The target was S-ribosylhomocysteine lyase, with this sequence: MSKEVIVESFELDHTIVKAPYVRLIGEETGPKGDIISNYDIRLVQPNEDSIPTAGLHTIEHLLAKLIRTRIDGMIDCSPFGCRTGFHMIMWGRHTSAKIAAVIKDSLKEIAETTTWEDVPGTTIESCGNYKDHSLFSAKEWAKLILEQGISDDAFERHVI

The starting design was a helical minibinder of 88 residues: MSKLEQLREEFDEFKKKRGFEGLTKIQTINAYTDGAYMAAQKVYGGEISNDKIFDIVAEVFQWLIENADNPNLAEDMLQYLHSLLEQQ

Predicted structure:
């Protein structure tokens, strides 16, 4: 018999969440006491929609910069394969409300201010699929997500 | 310089910066849409609100989906974009 493996994301019931939200997945303590926190940044309702790849890719590149200008300790922020959001890893503890506020402010900058020249990593040298970008799509989805409001809770809407 | 010529010039400049070689059909539609958006903002940004420009470019995106096989796609798109912006 194969070893039973438990993956946290597969234990979430995606039919009861109400996107957009930020959810603290968990915290891990390293051998010297450092804390790593893991977040589910769900931008579109699971199984109802997904962000097109070019828009999602451009949002990924922008968030890598914009989040780091707003909060210390970001390790990584990578899109889910299903294209409904991002998995974010942080040093330290941060409330879901604080992370939701950072995401809200970052998406607002994408929607309102960001130009093509602001998108990092758009060359063949700096990106693995540099042709797959769209600033307009990134802005379109940022506006939609902001109109719906970002909750600091996955199950009961507490829009921040 | 006419507004249409300014739009063409800004679109061509974006094309140089972004690079349009070797794109798939969908990637082409996305690149053209971004070029239209950037050009419209630069040429009309002081005259038409950002929200209105965004809505106009969303119409251009839909037009590109329907007309992606046109042999003169860039020029046809720029003339359509220009006509929509001038109606404001």
């Amino acid at each position: 018999m194969s070893k039973e493996v438990i993956v946290e994301s597969f234990e979430l019931d995606h039919t009861i969440v109400k996107a957009p939200y930020v959810r603290l997945i968990g915290e891990e303590t390293g051998p010297k006491g450092d804390i790593i926190s893991n977040y589910d940044i769900r931008l579109v309702q699971p199984n109802e929609d997904s962000i097109p790849t070019a828009g999602l890719h451009t949002i990924e590149h922008l968030l890598a910069k914009l989040i780091r200008t707003r909060i210390d300790g970001m390790i990584d922020c990578s899109p889910f394969g299903c294209r409904t959001g991002f998995h974010m890893i942080m040093w330290g503890r941060h409330t879901s409300a604080k992370i939701a506020a950072v995401i809200k402010d970052s998406l607002k900058e994408i929607a309102e201010t960001t130009t093509w020249e602001d998108v990092p990593g758009t060359t063949i040298e700096s990106c693995g699929n540099y042709k797959d970008h769209s600033l307009f799509s990134a802005k379109e989805w940022a506006k939609l997500i902001l109109e719906q409001g970002i909750s600091d809770d996955a199950f009961e809407r507490h829009v921040i | 310089m006419s507004k249409l010529e300014q739009l063409r010039e800004e679109f061509d400049e974006f094309k140089k910066k972004r690079g349009f070689e070797g794109l798939t059909k969908i990637q082409t539609i996305n690149a053209y849409t971004d070029g239209a958006y950037m050009a419209a903002q630069k040429v009309y940004g002081g005259e038409i609100s950002n929200d209105k420009i965004f809505d106009i470019v969303a119409e251009v995106f839909q037009w590109l989906i329907e007309n992606a096989d046109n042999p003169n796609l860039a020029e046809d798109m720029l003339q359509y974009l220009h006509s929509l912006l001038e109606q404001q």

The site centred on the target's helical residues Trp116 and Glu117, a loop from Asn129 to Ser134, and the following helix, which presents Leu135, Phe136, Lys139, Glu140 and Lys143. Every residue named here with a number above 100 belongs to the target, and the rest to the binder. All structures and effects on binding were computed from predicted complexes, and none was measured. Each candidate was built on the baseline, the best design up to that point, and compared with it.

The first candidate had leucine in place of Glu47. With this swap, predicted binding was about the same as for the starting design. The position lay in a binder loop where neither side chain made steady contact with the target, so trading charge for hydrocarbon had little to act on. Glu47 stayed.

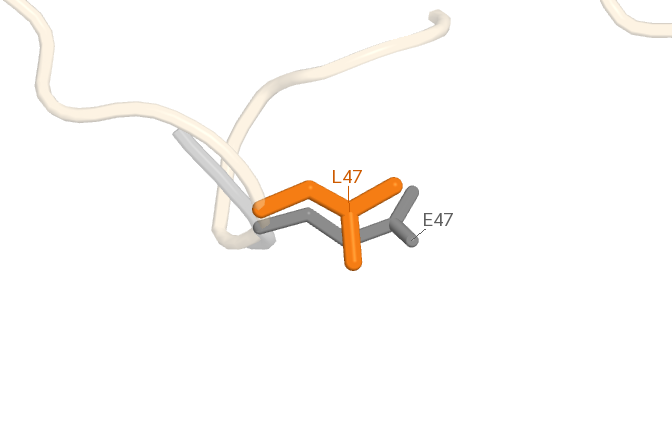
Leucine in place of Glu47, with the old side chain gray and the new one orange; target residues, blue in the close-ups, are too distant to appear here. Dashes in these pictures mark polar contacts in a single prediction; only those that persist from model to model count as bonds in the text.

For glutamate in place of Gln27, on the binder's second helix, the computed verdict was improved binding. Both side chains packed against the target's Lys131. A negative charge beside that lysine could be favorable, but no salt bridge appeared, so the contacts left the gain unexplained. This candidate became the baseline.

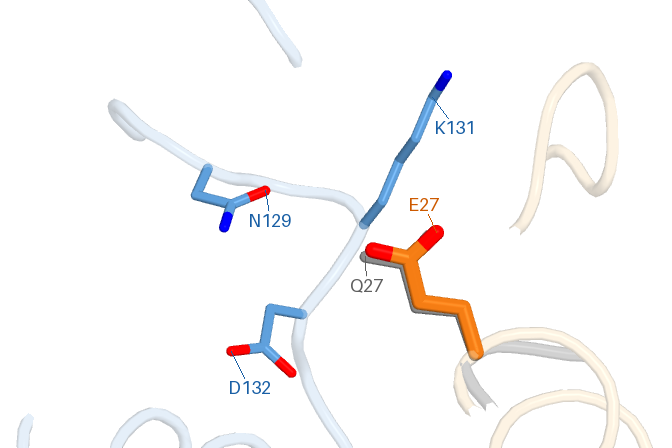
Glutamate in place of Gln27, with the target's Asn129, Lys131 and Asp132.

Given lysine in place of Glu10, the binder was expected to bind equally well. This first-helix position had no steady contact with the target before or after the charge reversal, and the swap was not kept.

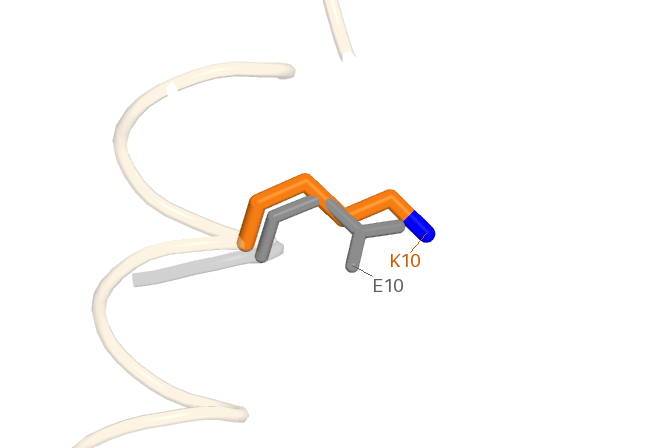
Lysine in place of Glu10, with no target residue near enough to draw.

With arginine in place of Lys17 and glycine in place of Arg18, both on the first helix, modelled binding was weaker. Arg17 preserved the salt bridge to Glu117 and added packing against Trp116. Arg18 had rested on Trp116 and hydrogen-bonded to the backbone of Lys131 and His133, all of which glycine gave up. The backbone bond from Gly22 to Lys131 vanished too. Glycine, which also tends to destabilize helices, seemed the likelier cause, though the swaps came together. Neither was retained.

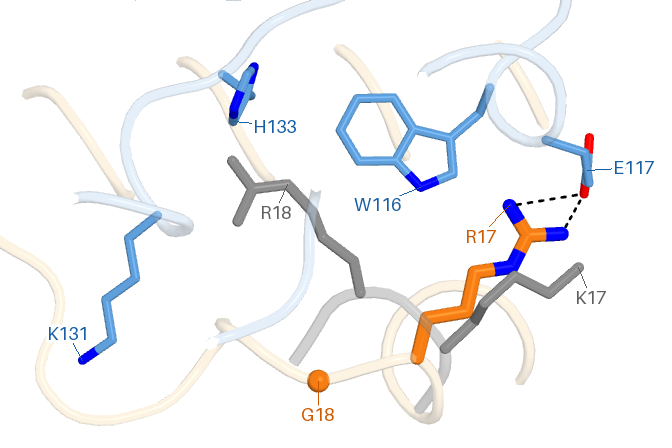
Arginine in place of Lys17 and glycine in place of Arg18, with the target's Trp116, Glu117, Lys131 and His133.

Next came leucine in place of Ala58 and lysine in place of Phe61, on the third helix. The prediction was that binding improved. Alanine had only grazed Phe136, whereas the longer leucine packed against both Phe136 and Glu140. Phe61 had found no steady partner, but lysine formed a salt bridge with Glu140. Elsewhere, Glu21 lost its backbone bond to Lys131, and Glu27 came near the like-charged Asp132. Either swap could have supplied the gain, and both entered the baseline.

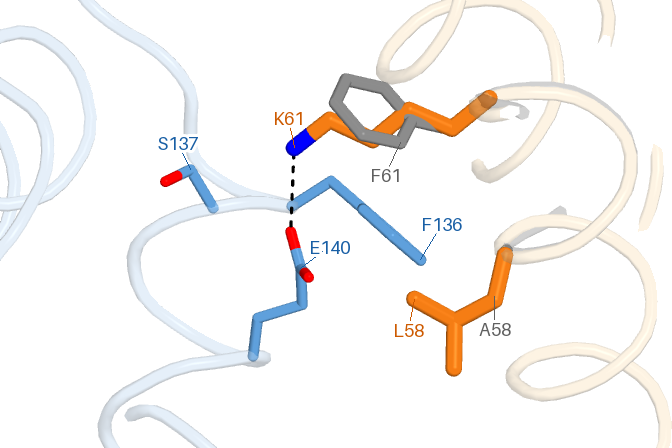
Leucine in place of Ala58 and lysine in place of Phe61, with the target's Phe136, Ser137 and Glu140.

With glutamate in place of both Lys17 and Asp34, the binder was expected to bind worse. At position 17, a salt bridge to Glu117 became a meeting of like charges. Asp34, on the second helix, had hydrogen-bonded to Ser134 and to the backbone of Leu135 and Phe136, a natural role for a short carboxylate at the start of a target helix. The longer glutamate kept the backbone bonds but left Ser134, packing against Trp116 and Leu135 instead. Arg18 also lost its bond to Lys131. The blame could not be divided, and the baseline stood.

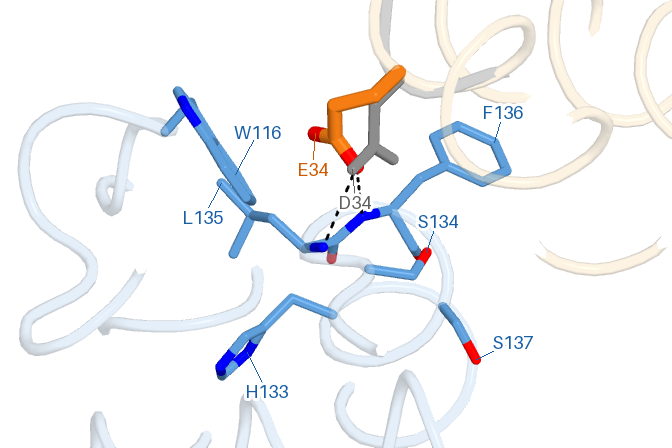
Glutamate in place of Asp34, with the target's Trp116 and His133 through Ser137.

With tyrosine in place of Glu27 and tryptophan in place of Asp34, predicted binding was far weaker. The complex could not be modelled with confidence, so there were no new contacts to read. A bulky indole probably suited Asp34's polar niche poorly, but tyrosine may have contributed. Both were discarded.

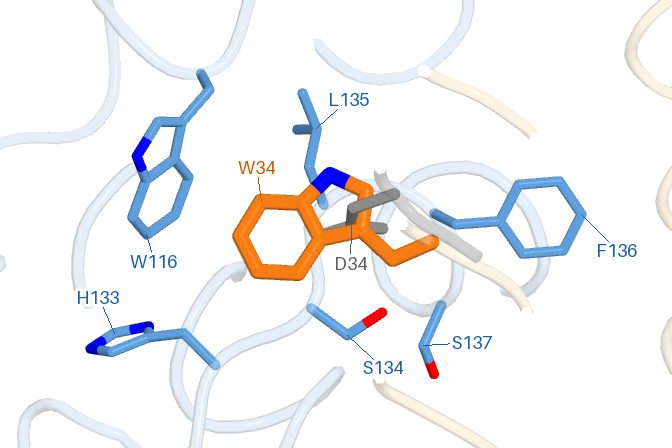
Tryptophan in place of Asp34, with the target's Trp116 and His133 through Ser137.

For arginine in place of Lys17, now on its own, the calculation had binding holding steady. Either cation formed the salt bridge to Glu117. This pointed to Gly18 as the trouble in the earlier pair, although the baseline had since changed. Lys17 remained.

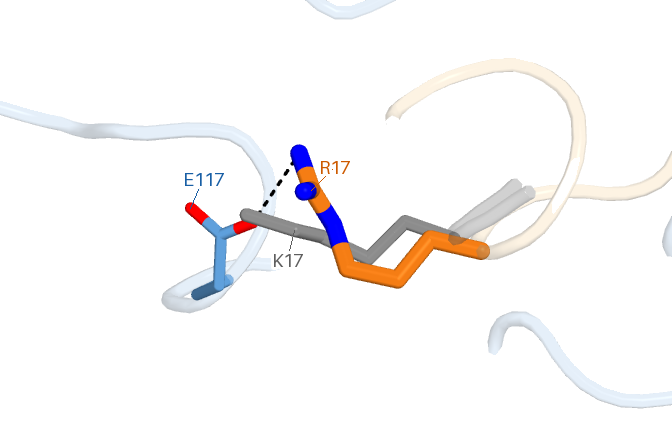
Arginine in place of Lys17, with the target's Glu117.

Given isoleucine in place of Asp34, the binder was predicted to bind far worse. No reliable arrangement of the complex emerged, and this time a single swap was responsible. Isoleucine's branched hydrocarbon cannot accept hydrogen bonds, which suggested that the polar grip on Ser134 and the adjoining backbone helped to seat the whole binder. Asp34 was kept.

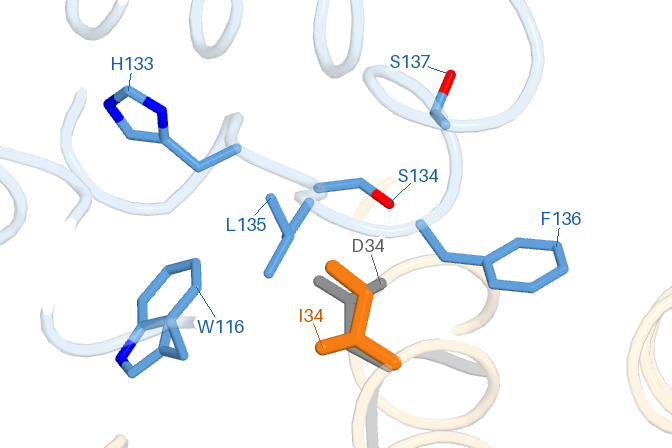
Isoleucine in place of Asp34, laid onto the baseline's pose, with the target's Trp116 and His133 through Ser137.

With lysine in place of Arg18, computed binding was about the same. Lysine still packed against Trp116 but lacked arginine's bonds to the backbone of Lys131 and His133, while Glu21 regained its backbone bond to Lys131. Set beside glycine, this implied that a long side chain against the tryptophan mattered more than those particular hydrogen bonds. The baseline did not change.

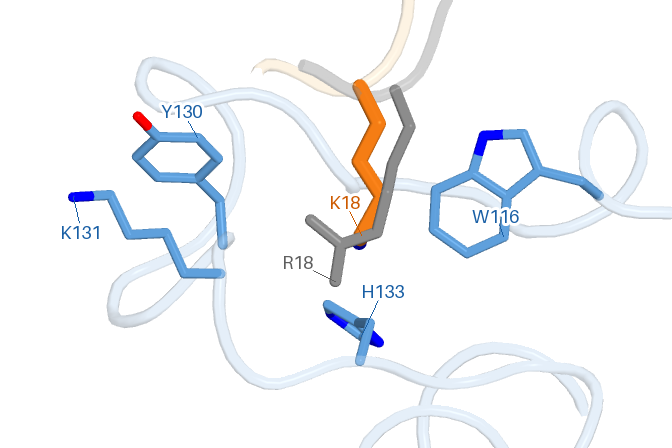
Lysine in place of Arg18, with the target's Trp116, Tyr130, Lys131 and His133.

For serine in place of Asp34 and valine in place of Tyr37, both on the second helix, the forecast was a steep deterioration in binding. Serine kept the backbone bonds to Leu135 and Phe136 but lost the charge and the hold on Ser134. Valine still touched Phe136 and Lys139, though it offers less surface than tyrosine. Phe54 and Leu58 both lost contact with Glu140, and new contacts from Met38 and Gln41 apparently did not compensate. Neither swap could be singled out, and neither was adopted.

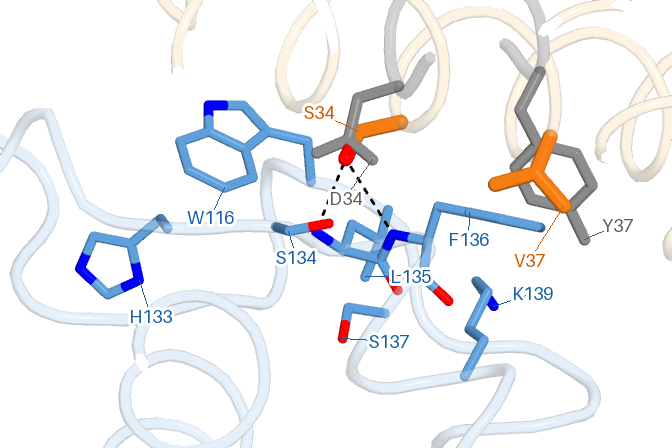
Serine in place of Asp34 and valine in place of Tyr37, with the target's Trp116, His133 through Ser137, and Lys139.

With leucine in place of Lys61, the binder was expected to bind worse. The salt bridge to Glu140 disappeared, and leucine, like the original phenylalanine, made no steady contact. This supported a real share for Lys61 in the earlier paired gain, while leaving the share of Leu58 unknown. The lysine stayed.

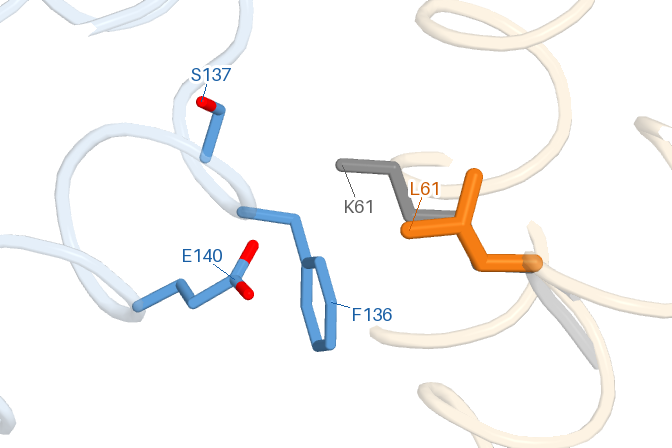
Leucine in place of Lys61, with the target's Phe136, Ser137 and Glu140.

With glutamine in place of Glu27, restoring the original residue, modelled binding was about the same. Packing against Lys131 persisted, and the like-charge encounter with Asp132 ended. Glutamate's earlier advantage was therefore not evident on this baseline, perhaps because attraction to the lysine was now offset by repulsion from the aspartate. Glu27 was left in place.

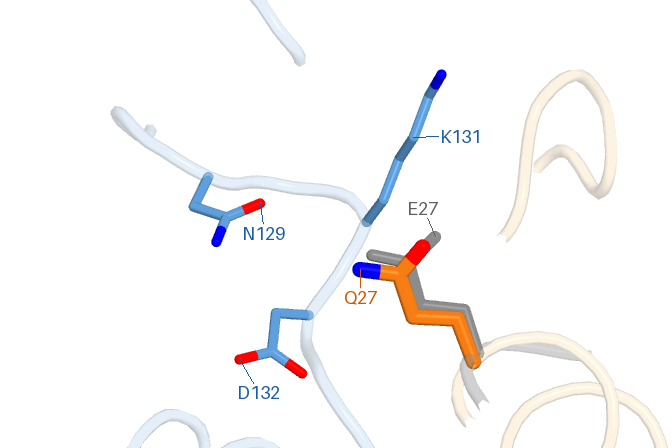
Glutamine in place of Glu27, with the target's Asn129, Lys131 and Asp132.

For threonine in place of Arg18 and lysine in place of Thr33, the prediction was that binding deteriorated sharply. The position of the binder became too uncertain to assign contacts. A short threonine might have failed to reach Trp116, and a long, charged lysine might have disturbed the second helix where Thr33 had packed against Phe136. The two effects could not be separated, and the candidate was dropped.

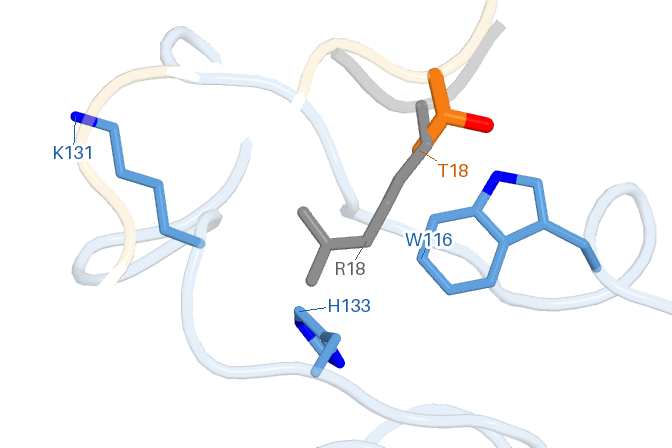
Threonine in place of Arg18, laid onto the baseline's pose, with the target's Trp116, Lys131 and His133.

Given aspartate in place of Phe54, on the third helix, the binder was predicted to bind worse. The ring had packed against Phe136, Lys139, Glu140 and Lys143. Aspartate exchanged that for a salt bridge to Lys143, and Asp51 formed one as well. Exposed ion pairs compete with water, and these apparently could not repay the loss of broad packing. Phe54 was retained.

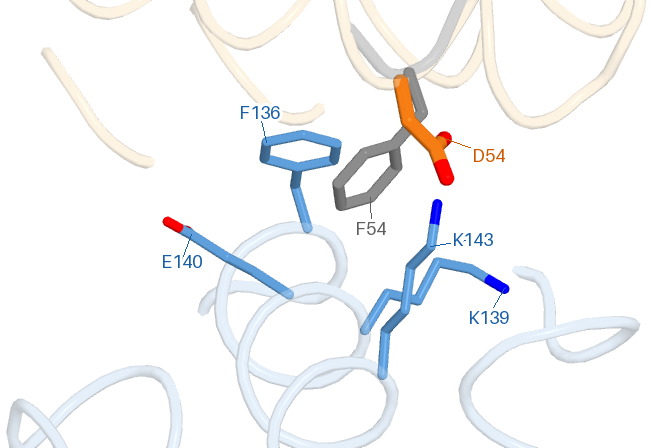
Aspartate in place of Phe54, with the target's Phe136, Lys139, Glu140 and Lys143.

The best design overall carried glutamate in place of Gln27, leucine in place of Ala58 and lysine in place of Phe61. Its interface was modelled with confidence, and its predicted binding was far better than that of the starting design.

Its sequence was: MSKLEQLREEFDEFKKKRGFEGLTKIETINAYTDGAYMAAQKVYGGEISNDKIFDIVLEVKQWLIENADNPNLAEDMLQYLHSLLEQQ

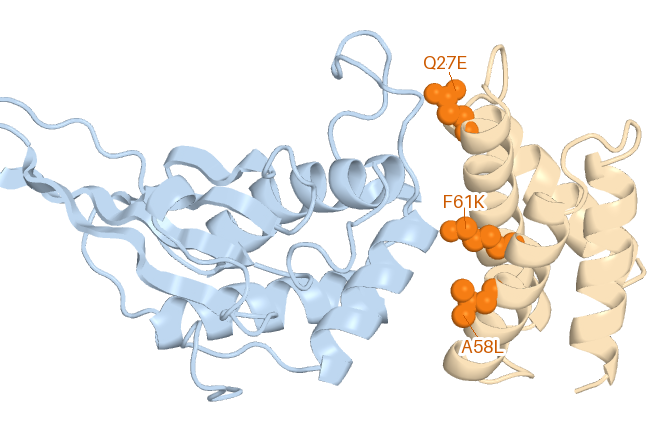
The whole final complex, with the target pale blue, the binder pale orange, and side chains that differ from the start as orange spheres.

For this target, the predictions favored aspartate at binder position 34, hydrogen-bonded to Ser134 and the backbone of Leu135 and Phe136. Every candidate that replaced it fared worse, although only isoleucine was tried alone. They also favored a largely nonpolar cover for Phe136, built from Thr33, Tyr37, Phe54, Val57 and Leu58, with the clearest evidence for the ring at 54. Around that core, the preferred side chains were lysine at 61 to meet Glu140, lysine or arginine at 17 to meet Glu117, and either of those long residues at 18 against Trp116. Position 27 accepted glutamate or glutamine beside Lys131, and the swaps at 10 and 47, away from the target, made little difference. The changes to avoid were hydrophobic residues at 34 or 61 and trading the packing at 54 for a charge, along with, on the weaker evidence of paired swaps, an acid at 17 or a short side chain at 18.